The target is FliW, a flagellar assembly factor from Clostridia, or possibly one domain of it. The site combines hydrophobic strand residues and a short stretch of helix with loops carrying aromatic and charged side chains.

Target sequence: MAYRRNGQLKIETRDFGIIDVEEENIITFKQPVFGFEDYTQFVLVTDSNMGNGICWLQSIEQKGICFIMLNPLEICPDYAPAVMQDVLFTLQAVPKDDLDCWVIAVIGDTFRESTVNLKSPIIINHKTNLGMQVILDQDYPIRQPIFDSKGGGVSC

The starting design is a 65-residue minibinder that meets the site with two helices: SPDFSGMSPEEKAELRKKVKEVMDKFLDELDKLLESGDMDKSPYSYRTVIIILFVLLVIYKYLAQ

Predicted starting complex, target first:
């Protein structure tokens, strides 16, 4: 939930308590996360100790709506999603815009059973602060295992 | 490239094995906590668990290259 105190926009988060956000950093989803169509405004939350490989997509509209996202190239170095012209149009991208690509991680019944959705990445244009979940035509799995049965990383 | 660039292939393989062992033990401890219903008693927040697992996984994958 978002509110103001002393002119500062604050949001309640699922995993980071109350944080300060700048309105210009709010990402508006043009095509929502599937199953969560009522939630279109989000912020990216990171832990300062992590670098650029993991973030939390936190709804500003509902504290409990939060997605763990991974950089797919850290998990699957050969991941090569084809971003089509309709995505560029939807995100109002110009040719020199860099688009960020994230994949949602789903924690399983145990952490060992966690997966990433390589079929439907989250694409964000930070120049316009627009985002979308894209269903790829490529043959990527919706539930790609992160760990093998013995705790190592699986090969994609 | 990471600080591992000066390691022999044999040294990388040994470190990779140790990282896998640490990751597997950590996953085993988490499974025990979930089965017993004791996750609330863990000294680790859910966020911290996710971060540790991700860091271990990234290191493990780098050592396989």
């Amino acid at each position: 939930m978002a509110y103001r105190r002393n002119g500062q926009l604050k949001i309640e988060t699922r995993d980071f308590g109350i944080i300060d956000v700048e309105e210009e950093n709010i990402i508006t989803f043009k095509q929502p996360v599937f199953g969560f169509e009522d939630y279109t405004q989000f912020v990216l939350v990171t832990d300062s100790n992590m670098g650029n490989g993991i973030c939390w997509l936190q709804s500003i509209e509902q504290k409990g709506i939060c997605f763990i996202m991974l950089n797919p190239l850290e998990i699957c170095p050969d991941y090569a999603p084809a971003v089509m012209q309709d995505v560029l149009f939807t995100l109002q991208a110009v040719p020199k815009d860099d688009l960020d690509c994230w994949v949602i991680a789903v924690i399983g019944d145990t952490f060992r059973e966690s997966t990433v959705n390589l079929k439907s990445p989250i694409i964000i244009n930070h120049k316009t602060n627009l985002g979308m979940q894209v269903i790829l035509d490529q043959d990527y799995p919706i539930r790609q295992p992160i760990f093998d049965s013995k705790g190592g990383g699986v090969s994609c | 490239s990471p600080d591992f660039s000066g390691m022999s292939p044999e040294e990388k393989a040994e470190l990779r094995k140790k990282v896998k062992e640490v990751m597997d033990k950590f996953l085993d401890e988490l499974d025990k906590l979930l089965e017993s219903g004791d996750m609330d008693k863990s000294p680790y927040s859910y966020r911290t668990v996710i971060i540790i697992l991700f860091v271990l996984l990234v290191i493990y994958k780098y050592l396989a290259q």

All structures and outcomes here are computed predictions, and none has been tested experimentally.

The first variant changes arginine 47 to phenylalanine and isoleucine 51 to valine in helix 2, and is predicted to be harmful. Arg47 forms a salt bridge with target Asp47 and a hydrogen bond to the backbone of target Asp15. Phenylalanine can make neither, and the shorter Val51 no longer reaches target Asp47. Either loss could matter, and the starting design remains the running best.

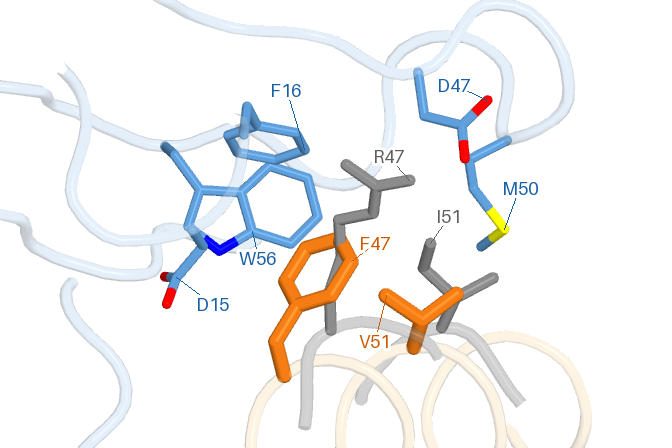
Arginine 47 to phenylalanine and isoleucine 51 to valine, with old side chains gray, new ones orange, and target Asp15, Asp47 and Trp56 blue. The close-ups each come from a single predicted structure, whose polar contacts are dashed; the text follows the consensus of the predictions, so the two can differ.

Changing leucine 30 to serine and glutamate 35 to lysine in helix 1 is predicted to be very helpful. Ser30 still touches target Phe111, Lys35 grazes target Asp109 and Thr110, and binder Asp31 gains a hydrogen bond to the backbone of target Arg112. Reversing a negative charge near Asp109 may suit this loop, though neither mutation is tested alone. Both are carried forward.

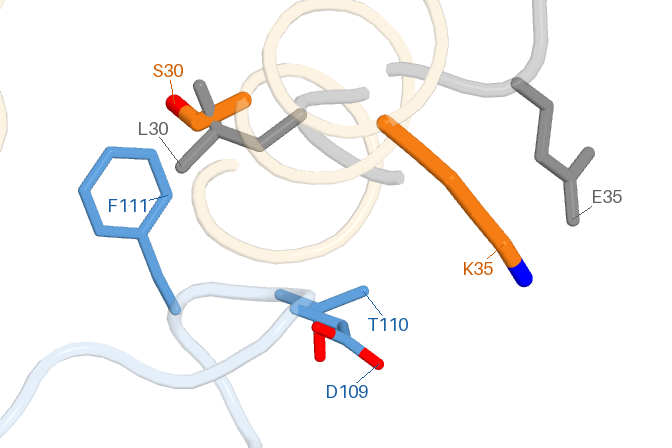
Leucine 30 to serine and glutamate 35 to lysine, beside target Asp109, Thr110 and Phe111.

Next come serine 30 to tyrosine and, in helix 2, tyrosine 46 to phenylalanine, a pair predicted to be helpful. Both rings rest against target Phe111, and Phe46 also reaches target Ile107. Dropping the hydroxyl at 46 plausibly suits that nonpolar patch, while Tyr30 offers more packing surface than serine. Both join Lys35 in the running best.

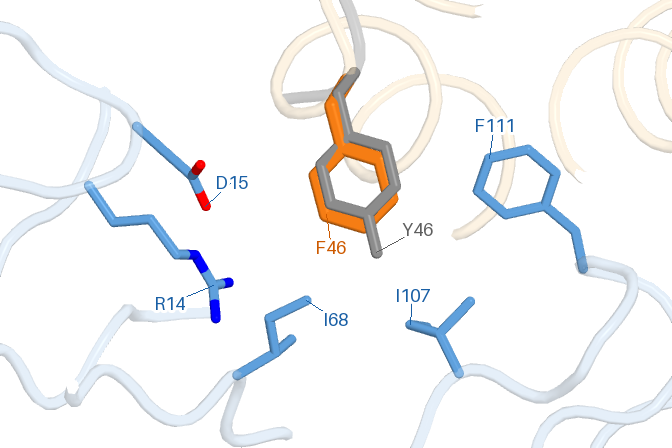
Tyrosine 46 to phenylalanine, near target Ile68, Ile107 and Phe111.

Leucine 34 to tyrosine with leucine 53 to glutamine is predicted to be very harmful. The leucines approach target Phe111 from different helices, and Leu34 also lies against target Asp109 and Thr110. The variant cannot be placed reliably on the target, so crowding at 34 and misplaced polarity at 53 are only guesses.

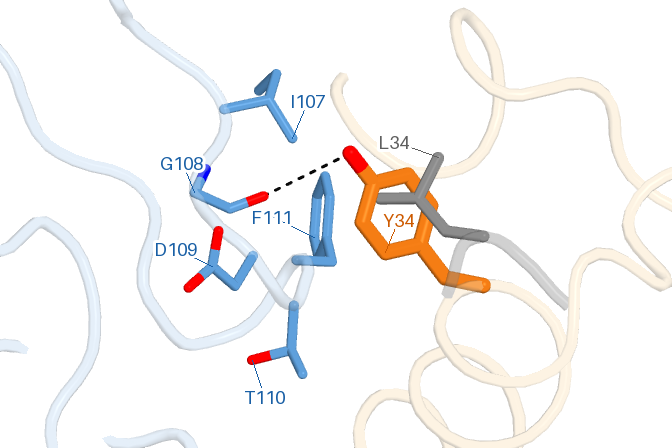
Leucine 34 to tyrosine, by the target loop from Ile107 to Phe111.

Mutating arginine 47 to lysine and tyrosine 60 to arginine is predicted to be harmless, with no gain, so neither is kept. Lys47 stays against target Asp15 and Phe16 but lacks arginine's salt bridge and hydrogen bond. Late in helix 2, position 60 trades contact with target Gly152 for a faint touch on Asp148. Arg47's polar bonds therefore look dispensable.

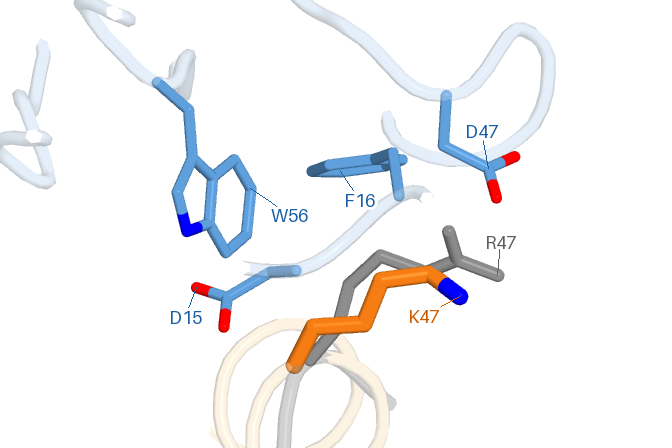
Arginine 47 to lysine, with target Asp15, Phe16, Asp47 and Trp56.

Aspartate 28 to glutamate and aspartate 31 to glutamate, both in helix 1, are together predicted to be very harmful. Both aspartates form salt bridges with target Arg112, and Asp31 also hydrogen bonds to the backbone of target Phe111 and Arg112. No dependable complex emerges for the variant. Since charge is preserved, side-chain length is the likely problem.

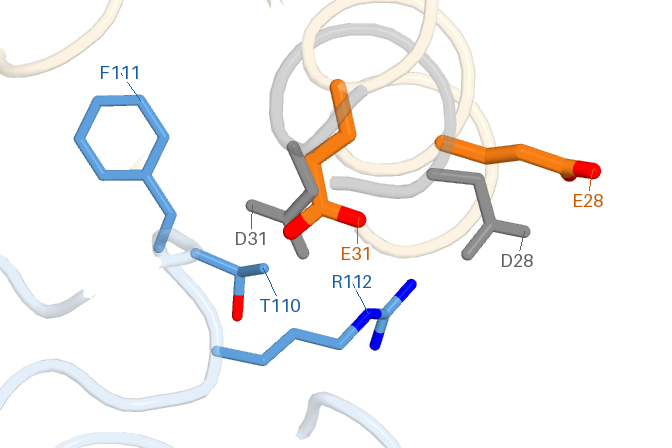
Aspartates 28 and 31 to glutamate, facing target Thr110, Phe111 and Arg112.

With tyrosine 30 to phenylalanine and valine 55 to glutamine, the predicted effect is harmful. Phe30 keeps the contact with target Phe111. In helix 2, Val55 has no steady partner, whereas Gln55 brushes target Asn49 and Met50, and neighbouring binder Phe54 loses target Glu74. A small shift of that helix could be responsible, but so could the missing hydroxyl.

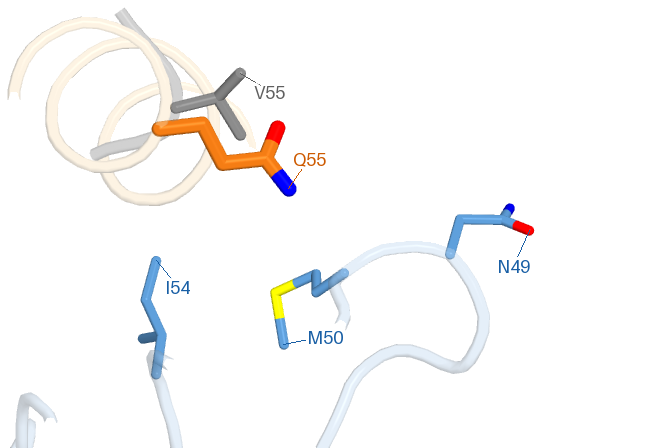
Valine 55 to glutamine, near target Asn49, Met50 and Ile54.

Phenylalanine 4 to tryptophan in the N-terminal loop, plus lysine 17 to arginine in helix 1, is predicted to be neutral. Neither position has a lasting target contact before or after, which probably explains why. The running best is unchanged.

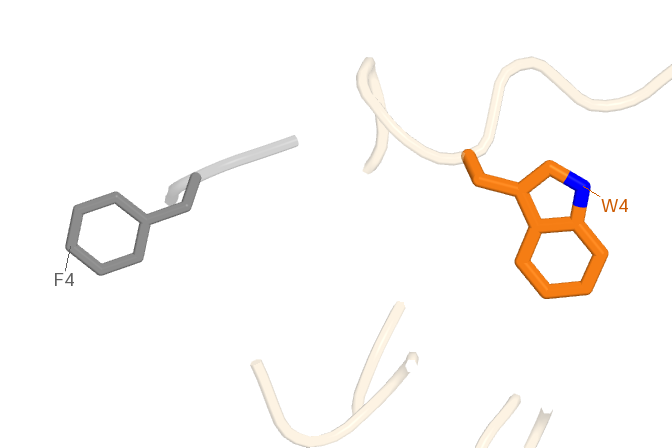
Phenylalanine 4 to tryptophan, with the old binder overlaid on the new pose and no target residue close enough to draw.

A variant with isoleucine 50 to serine and lysine 61 to methionine in helix 2 is predicted to be very harmful. Ile50 sits among target Trp56, Ile68, Ile107 and Phe111, a hydrophobic cluster that small, polar serine hardly reaches. Met61 lacks lysine's hydrogen bond to the backbone of target Val154. The lost packing seems the likelier cause, but the two effects are not separated.

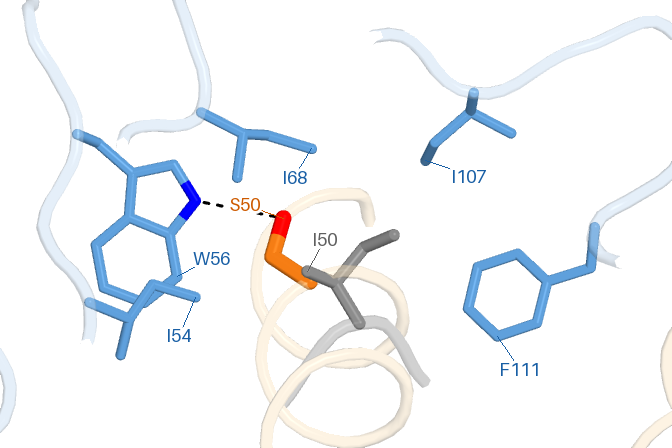
Isoleucine 50 to serine, among target Trp56, Ile68, Ile107 and Phe111.

Pairing aspartate 31 to glutamate with valine 58 to threonine is predicted to be very harmful. Glu31 still touches target Thr110 but loses both backbone hydrogen bonds and the salt bridge to target Arg112. In helix 2, Thr58 only skims target Glu74, where valine packs. Both variants containing Glu31 fare badly, suggesting that this loop needs aspartate's shorter reach.

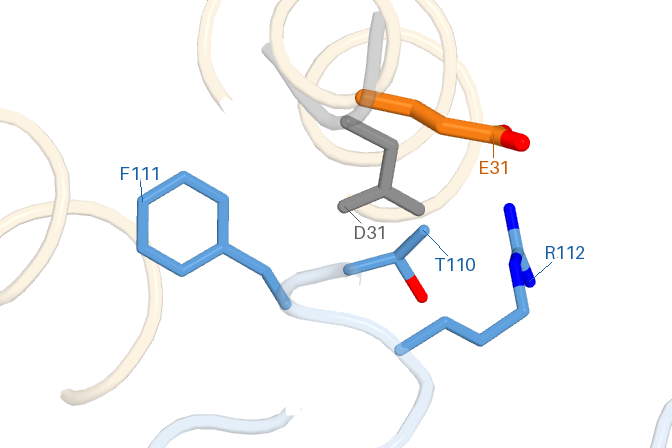
Aspartate 31 to glutamate, against target Thr110, Phe111 and Arg112.

Aspartate 28 to tyrosine with arginine 47 to alanine is predicted to be harmless, though it is not adopted. The salt bridges these positions make to target Arg112 and Asp47 disappear, while Ala47 still touches target Phe16 and Trp56. Neither bridge seems essential, so the first variant's setback more likely reflects the bulky Phe47 or the shortened Val51.

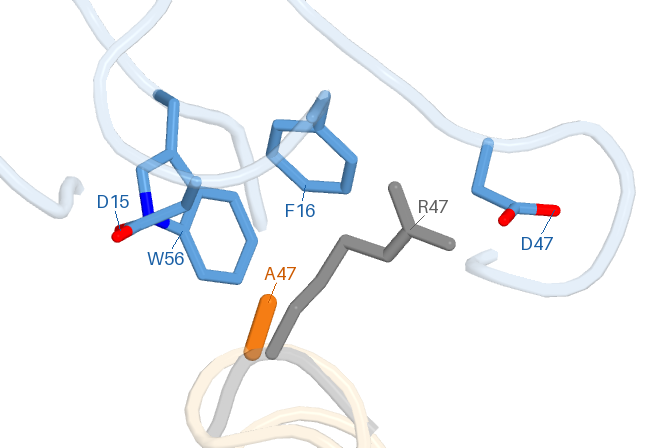
Arginine 47 to alanine, beside target Asp15, Phe16, Asp47 and Trp56.

When methionine 23 to asparagine accompanies aspartate 28 to tyrosine, the result is predicted to be very harmful. In helix 1, Met23 lies against target Phe147. Asn23 instead hydrogen bonds to the backbone of target Gly151, and binder Leu27 also loses Phe147. Tyr28 makes no steady contact, but it is tolerated in the previous variant, which points to position 23. A new hydrogen bond apparently cannot replace that hydrophobic packing.

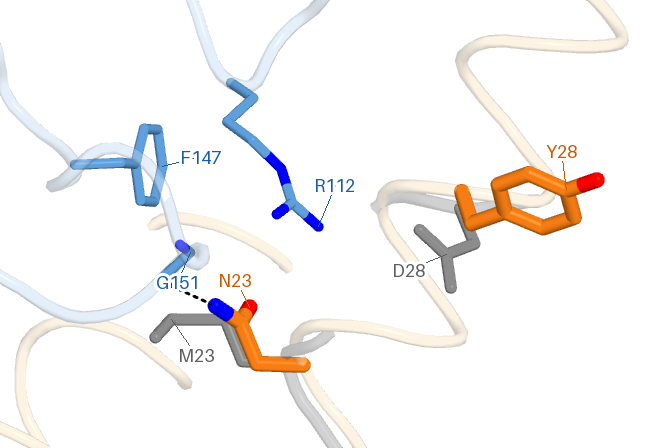
Methionine 23 to asparagine and aspartate 28 to tyrosine, with target Arg112, Phe147 and Gly151.

Lysine 35 to leucine and leucine 57 to valine are predicted to make no real difference, and are not kept. Leu35 retains target Thr110 and adds Asp109, while Val57 in helix 2 retains target Phe147 and adds Ile146. Packing survives at both positions, and a positive charge at 35 appears optional.

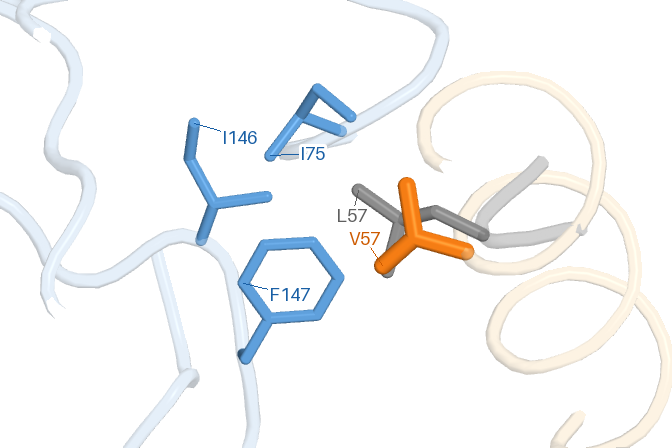
Leucine 57 to valine, near target Ile75, Ile146 and Phe147.

Changing leucine 27 to tyrosine and phenylalanine 54 to glutamine is predicted to be very harmful. Leu27 in helix 1 fits among target Phe111, Arg112 and Phe147, and Phe54 in helix 2 covers target Gly53, Ile54, Leu70 and Glu74. The variant's placement is too uncertain to read contacts from. Tyrosine may be too large for one spot, or glutamine too polar for the other.

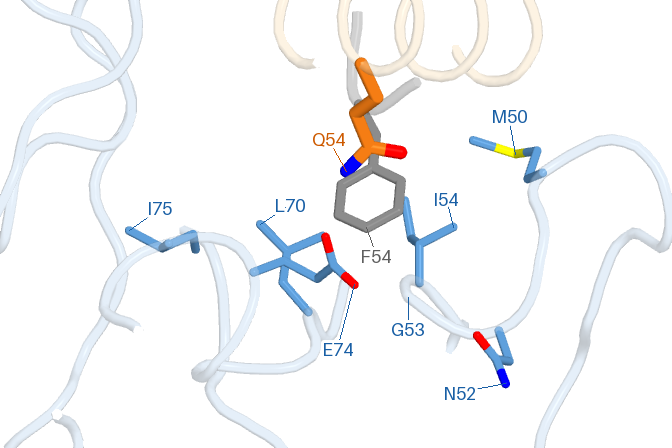
Phenylalanine 54 to glutamine, by target Gly53, Ile54, Leu70 and Glu74.

For phenylalanine 46 to isoleucine with leucine 56 to phenylalanine, the prediction is a harmful change. Ile46 keeps target Phe111 but no longer reaches Ile107, suggesting that a ring spans the two better. Position 56 in helix 2 has no steady target contact either way, so any effect there would be indirect.

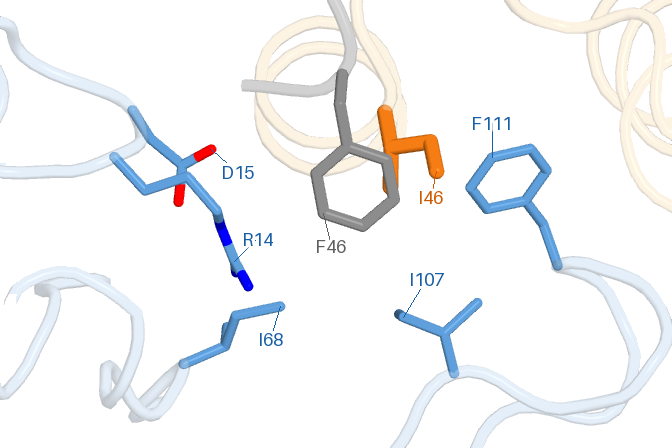
Phenylalanine 46 to isoleucine, near target Ile68, Ile107 and Phe111.

Phenylalanine 46 to tyrosine together with isoleucine 51 to lysine is predicted to be very harmful. Tyr46 keeps both target Ile107 and Phe111. Lys51 gains a salt bridge to target Asp47 but gives up isoleucine's contact with target Trp56. Putting a charge on this hydrophobic edge may cost more than the bridge returns, and the restored hydroxyl at 46 may contribute.

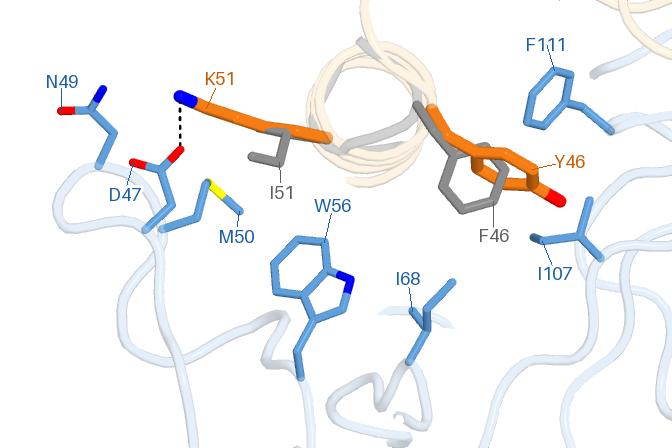
Phenylalanine 46 to tyrosine and isoleucine 51 to lysine, with target Asp47, Trp56, Ile107 and Phe111.

Mutating leucine 34 to isoleucine and leucine 53 to lysine is predicted to be very harmful. Both leucines flank target Phe111, and replacing them again leaves no trustworthy model of the complex. Burying a charge beside that ring is a plausible cause, although isoleucine's different branching could also disturb the fit.

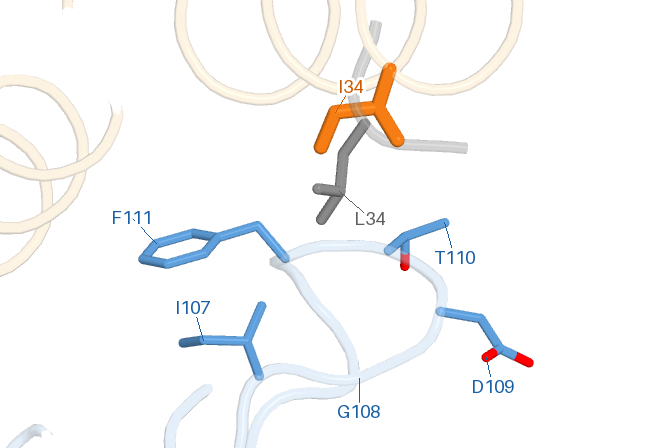
Leucine 34 to isoleucine, beside target Asp109, Thr110 and Phe111.

The best design overall is the third variant, which is predicted to be far better than the start and has a confidently modelled interface. Its net mutations are leucine 30 to tyrosine, glutamate 35 to lysine and tyrosine 46 to phenylalanine.

Final sequence: SPDFSGMSPEEKAELRKKVKEVMDKFLDEYDKLLKSGDMDKSPYSFRTVIIILFVLLVIYKYLAQ

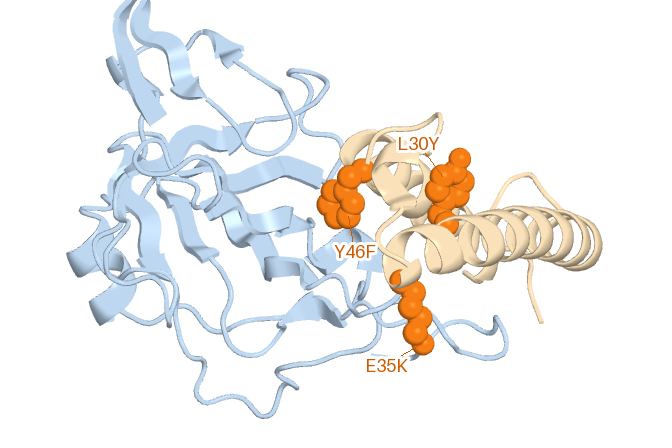
The final complex, with the target pale blue, the binder pale orange and the side chains that differ from the start as orange spheres.

For this target, the predictions favor a binder that surrounds target Phe111 with nonpolar and aromatic side chains: Leu27, Tyr30, Leu34, Phe46, Ile50 and Leu53. They also favor hydrophobic packing farther out, with binder Met23 on target Phe147, binder Ile50 and Ile51 on target Trp56, and binder Phe54 on target Ile54 and Leu70. The polar residue most worth keeping appears to be binder Asp31, whose short side chain meets both the target's loop backbone and its Arg112.

Because the mutations come in pairs, these assignments are inferences. Binder positions 28, 35, 47, 57 and 60 accept some substitutions, as do 4 and 17 outside the interface. The predictions argue against lengthening Asp31, and against putting polar or charged residues at 23, 50, 51, 53 or 54, even when doing so adds a hydrogen bond or salt bridge.